# Review of a nanobody designed against YlxQ

The starting design was a nanobody (VHH) modelled against a largely helical face of the putative ribosomal protein YlxQ from Clostridiaceae. All structures and effects on binding were computed, not measured.

Target sequence, possibly one domain of the protein: MVDKFLQFMGLIKRAGKLLEGYNKCEEAIRRNRVHFVIMSQDVSKNTWEKFLNYNDKYKVPVVKTIYTGEEIGNAIGSSEIKVVGVTDKNMGKALMNLLKKNEKL

Starting nanobody: QLQLVESGGGLVQAGGSLRLSCTASGSMSLAGWFRQGPGKEREFVAVIDASDGEAYYVDSVKGRFTISRDNAKNTLYLQMNSLKSEDTAVYYCAATSADSPDNRVYWGKGTRVTVSS

Computed backbone of the complex, before any changes:
Amino acid sequence: MVDKFLQFMGLIKRAGKLLEGYNKCEEAIRRNRVHFVIMSQDVSKNTWEKFLNYNDKYKVPVVKTIYTGEEIGNAIGSSEIKVVGVTDKNMGKALMNLLKKNEKL
Amino acid sequence: QLQLVESGGGLVQAGGSLRLSCTASGSMSLAGWFRQGPGKEREFVAVIDASDGEAYYVDSVKGRFTISRDNAKNTLYLQMNSLKSEDTAVYYCAATSADSPDNRVYWGKGTRVTVSS
């Protein structure tokens, strides 16, 4: 079974619209350049809580997924990554919709 | 090992239409079109979920471009209407395999679209 959520994340990276890591995502959120933030299952409590505050303040959707940081990194051809951000509005919406599909399965 | 071959590019006047095709060597899961214009970075154009046909587009092409697929032929299409000079680019087909557990993205070699004013 292929995982369309992880596959689309790889497409977003190849389009140059994926921010990889805590620092890049945090900086971009403050500049209103992020449309969707994805966090790994194993992201730290402090990081999760900080990005929840950004969700409230900047109205950027933030989701903690079932995928580990290793699974996210592997999907995009990288090392372990626990926070990624999507900088394209339409690709961000598509990725959120794919996540909702996976949760219903 | 999904192989993708694009066709349908060419020279067209502004306001005109072209239909791009991408034939895959196997079943696609997610499939889409990207483009790279002169002196620009590659950009997302459209993607379709092959299983249910749900499609997503970059804002600049909404209402003008339509992505579709024919699963029986393993073929992806991009109908481009009301073409503008800024649509000039090499268009690349990209897809993931429906038959592979990995998340690898496969790319075609591209087809050139030139929109003259």

Numbering is sequential along each chain and follows no antibody scheme. Binder Leu30, Phe34, Phe44, Val47 and Val105 covered a nonpolar patch formed by target Phe8, Leu11, Ala15 and Met91. Beside it, binder Asp49, Asp52 and Glu54 formed salt bridges with target Lys101, and Asp49 also paired with target Lys4. Each variant was made from the best design so far, called the template.

## Asn103 to Pro

Binder Asn103, which rested against target Gln7, became proline. The variant scored level with the template and was set aside. The proline met target Ala75 instead, apparently trading one small contact for another.

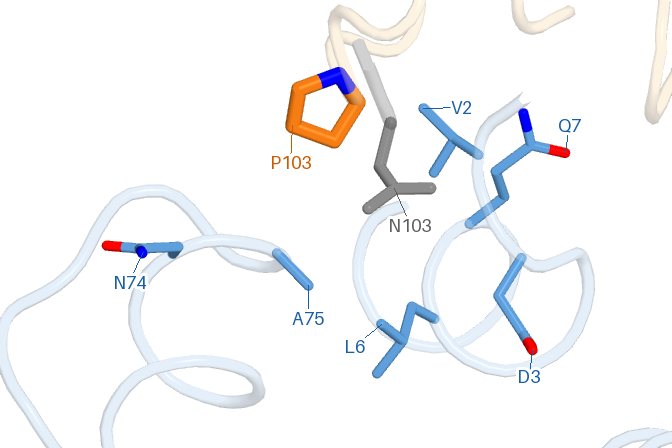
Asn103 to Pro, with the old side chain gray, the new one orange and target residues, including Gln7 and Ala75, blue. Dashes in these pictures mark polar contacts in a single prediction; the discussion ignores those that don't recur across predictions.

## Asn103 to Tyr

The same asparagine beside target Gln7 was next changed to tyrosine. This edit was predicted to boost binding and entered the template. Tyr103 kept the Gln7 contact and also reached target Val2, Leu6 and Ala75. Its broad ring probably covered nonpolar surface that neither asparagine nor proline could span.

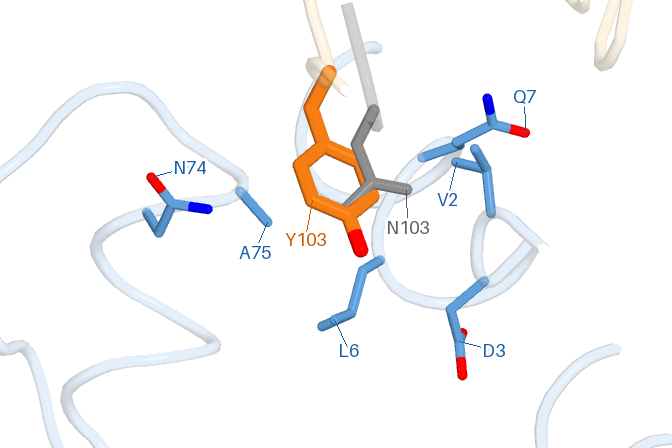
Asn103 to Tyr, shown with target Val2, Leu6, Gln7 and Ala75.

## Val105 to Tyr

Binder Val105, now lying against target Leu11 and Arg14, was replaced by tyrosine. Predicted affinity hardly moved, and valine stayed. The tyrosine retained both contacts, touched target Gln7 and hydrogen-bonded to its backbone. Binder Asp49 lost its packing against target Lys4, which may have offset the gain.

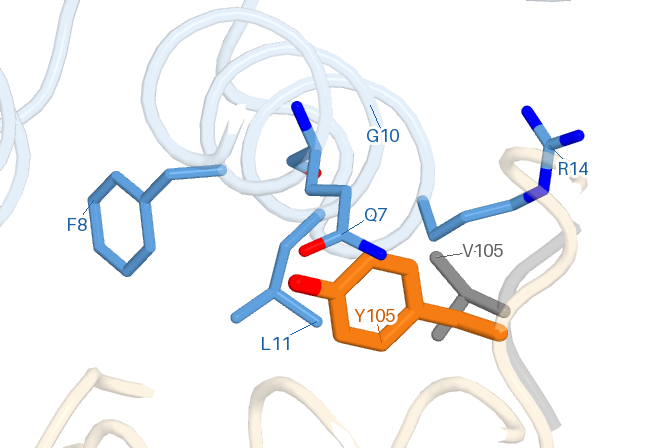
Val105 to Tyr, shown with target Gln7, Leu11 and Arg14.

## Ser29 to Asn, Asp49 to Gln and Tyr56 to Ile

Binder Ser29, hydrogen-bonded to target Gln7, became asparagine. Asp49, paired with target Lys4 and Lys101, became glutamine, and Tyr56, against target Ala94 and Asn97, became isoleucine. The variant scored far below the template and was dropped. It could not be placed reliably on the target. Lost charge pairing or lost aromatic surface might explain this, but the variant did not separate the edits.

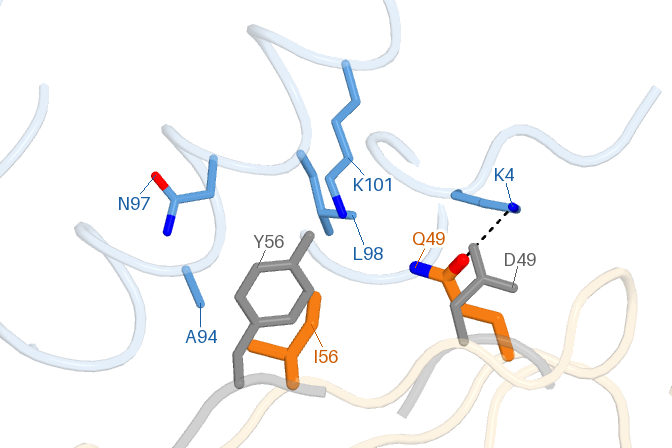
Asp49 to Gln and Tyr56 to Ile, shown with target Lys4, Ala94, Asn97 and Lys101.

## Val47 to Ile

Binder Val47, in contact with target Phe8, was lengthened to isoleucine. The calculation had no clear preference, so the template stood. Isoleucine met the same ring, suggesting that the extra carbon fitted but added little.

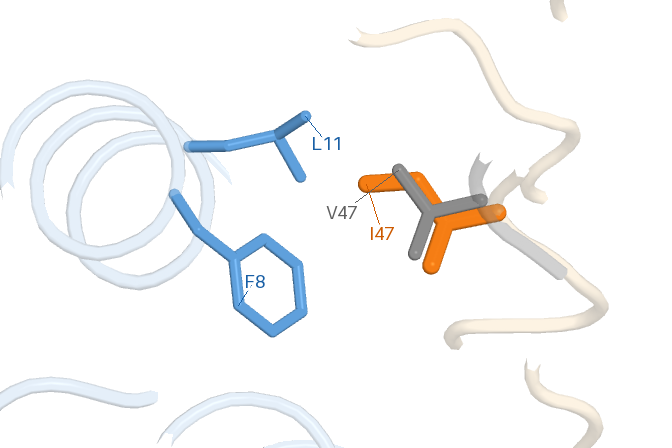
Val47 to Ile, shown with target Phe8 and Leu11.

## Tyr56 to His

Histidine replaced binder Tyr56, which lay over target Ala94 and Asn97. The variant performed comparably in silico and was not kept. Histidine preserved both contacts and added a hydrogen bond to Asn97, so a smaller aromatic ring seemed adequate. Binder Lys62 also came near target Lys93, a possible source of repulsion.

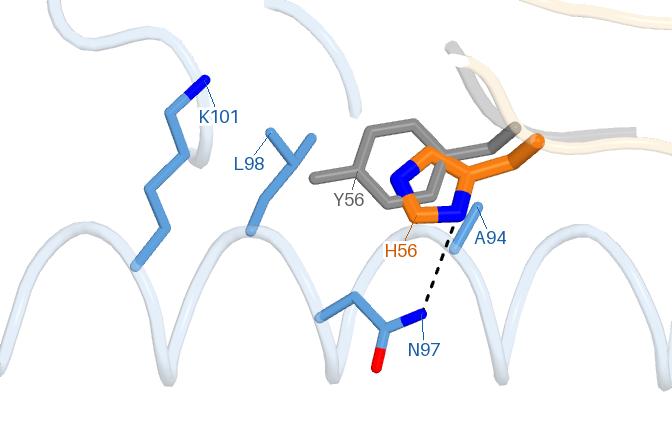
Tyr56 to His, shown with target Ala94, Asn97 and Leu98.

## Ser51 to Pro

Binder Ser51, a hydrogen-bond partner of target Lys4, became proline. Predicted affinity decreased, and serine was retained. Proline made no lasting contact with the target, and binder Trp107 lost touch with target Arg14. The backbone of binder Ala50 bonded to Lys4 instead, but apparently did not make up for the missing hydroxyl or a stiffer loop.

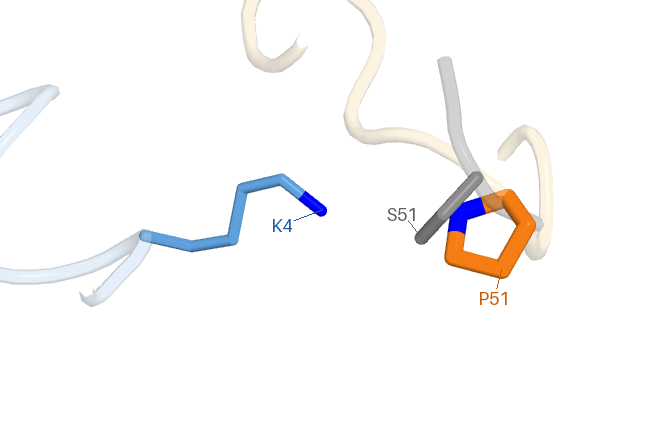
Ser51 to Pro, shown with target Lys4.

## Ala50 to Val, Glu54 to Ile and Pro101 to Ser

Binder Ala50, which had no regular target partner, became valine. Glu54, paired with target Lys101, became isoleucine, and Pro101, grazing target Val2, became serine. Predicted binding was essentially unchanged, and none was adopted. Val50 and Ser101 made no sustained contact, while Ile54 only brushed Lys101. That salt bridge looked dispensable, although a new backbone hydrogen bond from binder Ser97 to target Gln7 may have compensated.

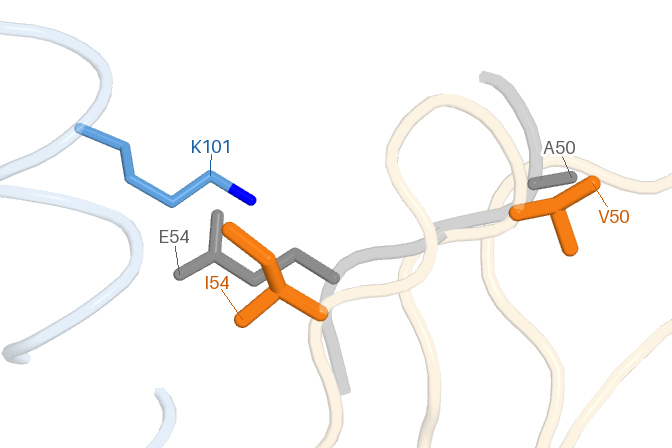
Glu54 to Ile and Ala50 to Val, shown with target Lys101.

## Ser29 to Tyr

Tyrosine replaced binder Ser29, which hydrogen-bonded to target Gln7. The calculation strongly disfavored the edit, and it was discarded. No dependable arrangement of the complex emerged. The ring may have been too bulky for this site, though there were no contacts to confirm it.

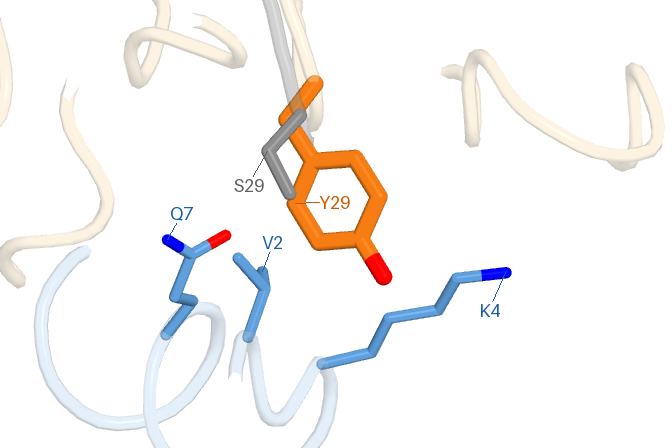
Ser29 to Tyr, shown with target Val2, Lys4 and Gln7.

## Asp49 to Gly, Glu54 to Asn and Tyr103 to Asn

Binder Asp49, bridging target Lys4 and Lys101, became glycine, and Glu54, paired with Lys101, became asparagine. Tyr103, spanning target Val2, Leu6, Gln7 and Ala75, reverted to asparagine. The variant greatly underperformed in silico and was not carried forward. Its position on the target was uncertain. Removing two acids along with the previously favored ring was a plausible cause, with each edit's share unknown.

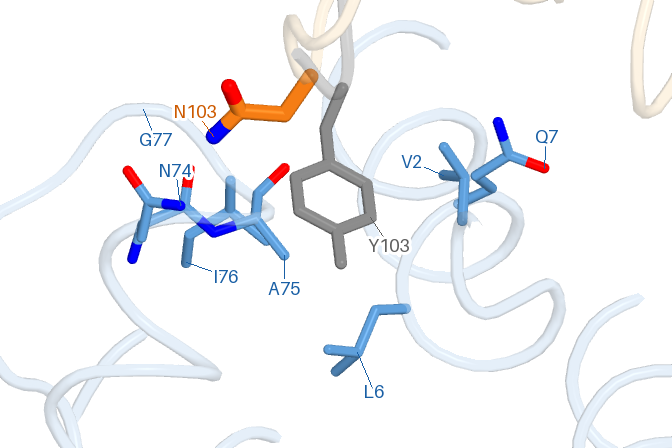
Tyr103 to Asn, with the variant superimposed on the template's pose near target Val2, Leu6, Gln7 and Ala75.

## Ser29 to Asn, Leu30 to Trp and Val105 to Glu

Binder Ser29, bonded to target Gln7, became asparagine. Leu30, against target Lys4, Gln7 and Phe8, became tryptophan, and Val105, against target Leu11 and Arg14, became glutamate. The combination scored about even with the template, which remained in place.

Asn29 kept the Gln7 bond. Trp30 bonded to the Lys4 backbone and touched target Phe8, Leu11 and Leu98, while Glu105 added a salt bridge to Arg14. These contacts did not explain the flat result, although placing a charge beside Leu11 may have carried a cost.

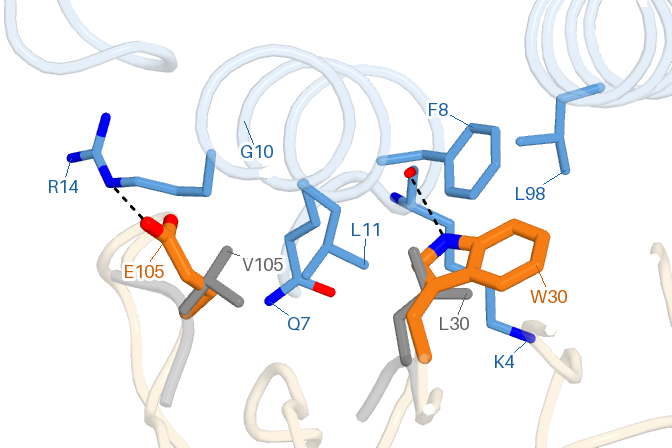
Leu30 to Trp and Val105 to Glu, shown with target Lys4, Phe8, Leu11, Arg14 and Leu98.

## Ser51 to Asp

Binder Ser51, still hydrogen-bonded to target Lys4, was changed to aspartate. Predicted affinity increased, and this variant became the template. The hydrogen bond gave way to a salt bridge. The order of aspartate, then serine, then proline suggested that this lysine was best served by a negative charge, and next by a neutral polar partner.

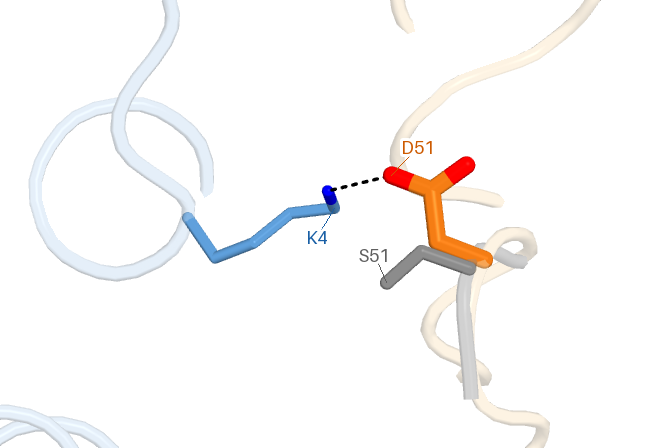
Ser51 to Asp, shown with target Lys4.

## Tyr56 to Ile

Binder Tyr56, now covering target Ala94, Asn97 and Leu98, was changed to isoleucine alone. The edit was predicted to diminish binding sharply, so tyrosine stayed. Isoleucine reached only Ala94. Binder Asp59 also lost its backbone hydrogen bond to target Asn90, and Trp107 its contact with target Leu11.

Since histidine had been tolerated, a flat ring probably suited this helix better than a branched side chain. This edit could also have accounted for much of the drop in the earlier variant that contained it.

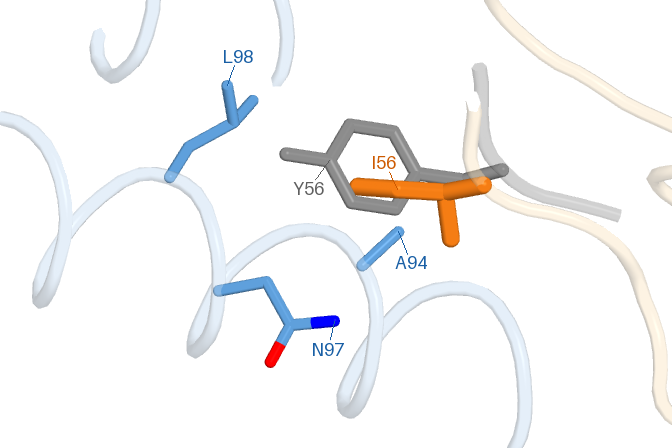
Tyr56 to Ile, shown with target Ala94, Asn97 and Leu98.

## Glu54 to Ser

Serine replaced binder Glu54, a salt-bridge partner of target Lys101. The computed effect was neutral, leaving the template as it was. Serine scarcely reached the lysine. The glutamate was probably redundant, with binder Asp49 and Asp52 available to pair with the same charge.

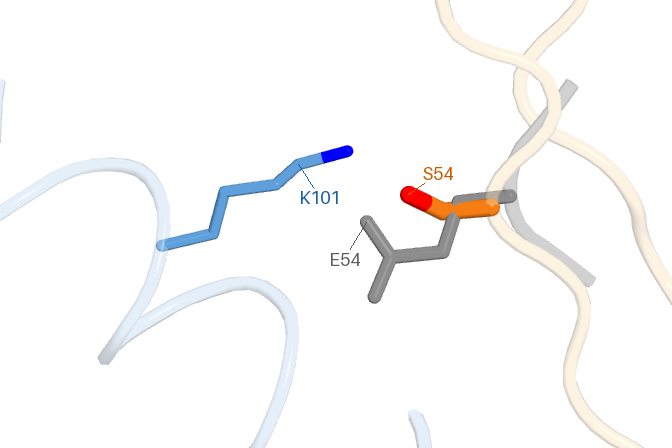
Glu54 to Ser, shown with target Lys101.

## Met28 to Leu, Glu54 to Ser and Pro101 to Gly

Binder Glu54, paired with target Lys101, again became serine. Binder Met28 and Pro101, neither in consistent contact with the target, became leucine and glycine, respectively. The variant outperformed the template in silico, and all three edits were kept.

Leu28 found no stable partner, while Ser54 and Gly101 only skimmed target Lys101 and Val2, respectively, so contacts did not explain the gain. As serine alone had been neutral, one or both of the other edits probably contributed, perhaps through loop shape.

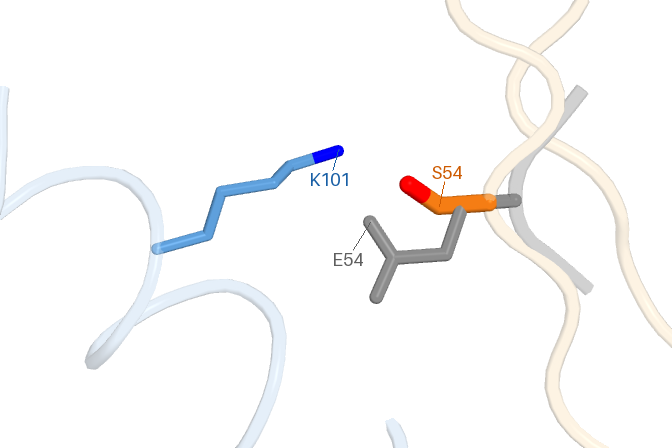
Glu54 to Ser within the combined variant, shown with target Lys101.

## Asp52 to Gln

Binder Asp52, salt-bridged to target Lys101, became glutamine. The variant scored far below the template and was rejected. Glutamine made only marginal contact, and binder Asp49 lost its own bridge to Lys101, although Ser54 gained a hydrogen bond to it. With Glu54 already gone, the lysine was left without an acidic partner, which likely explained the size of the drop.

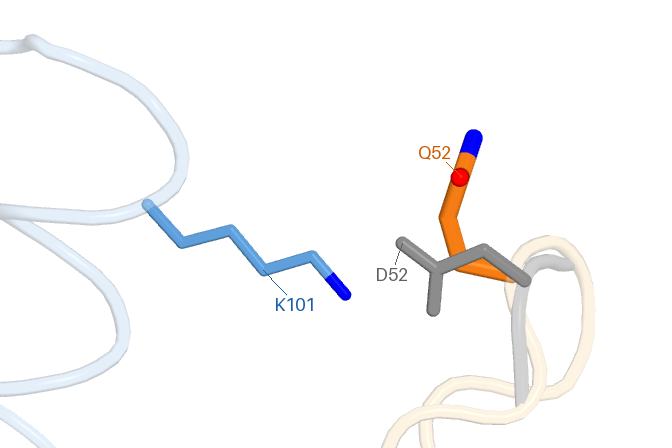
Asp52 to Gln, shown with target Lys101.

## The resulting design

The best design carried Met28 to Leu, Ser51 to Asp, Glu54 to Ser, Pro101 to Gly and Asn103 to Tyr. It scored far above the start, and its interface was predicted with confidence.

Final sequence: QLQLVESGGGLVQAGGSLRLSCTASGSLSLAGWFRQGPGKEREFVAVIDADDGSAYYVDSVKGRFTISRDNAKNTLYLQMNSLKSEDTAVYYCAATSADSGDYRVYWGKGTRVTVSS

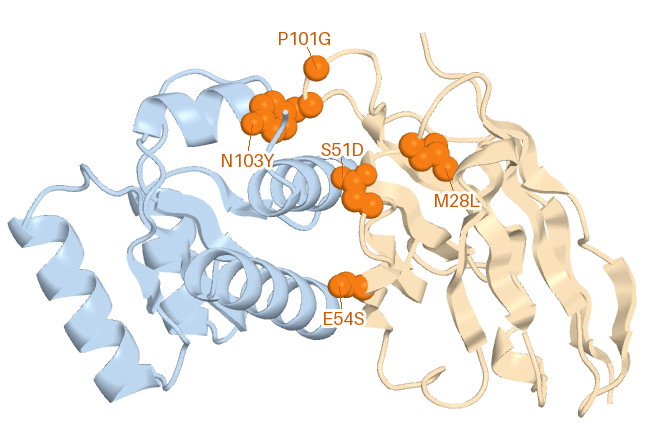
The whole final complex, with the target pale blue, the binder pale orange and side chains that differ from the start as orange spheres.

## What this target wants from a binder

The predictions favored a nonpolar center flanked by acids and aromatic rings. Binder Leu30, Phe34, Phe44, Val47, Val105 and Trp107 covered the patch around target Phe8, Leu11 and Met91. Variants with larger side chains at 30, 47 or 105 brought no computed gain.

Aspartates at binder positions 49, 51 and 52 were the favored partners for target Lys4 and Lys101, although Asp49 was never edited alone. Position 54 did not need its charge. Tyrosine was preferred at 103, spanning target Val2, Leu6, Gln7 and Ala75, and either tyrosine or histidine served at 56, over target Ala94 and Asn97. Position 29 suited a small hydrogen-bond partner for target Gln7.

The calculations argued against a bulky ring at 29, proline at 51, removing the charge at 52 once Glu54 was gone, and replacing the ring at 56 with a branched aliphatic side chain.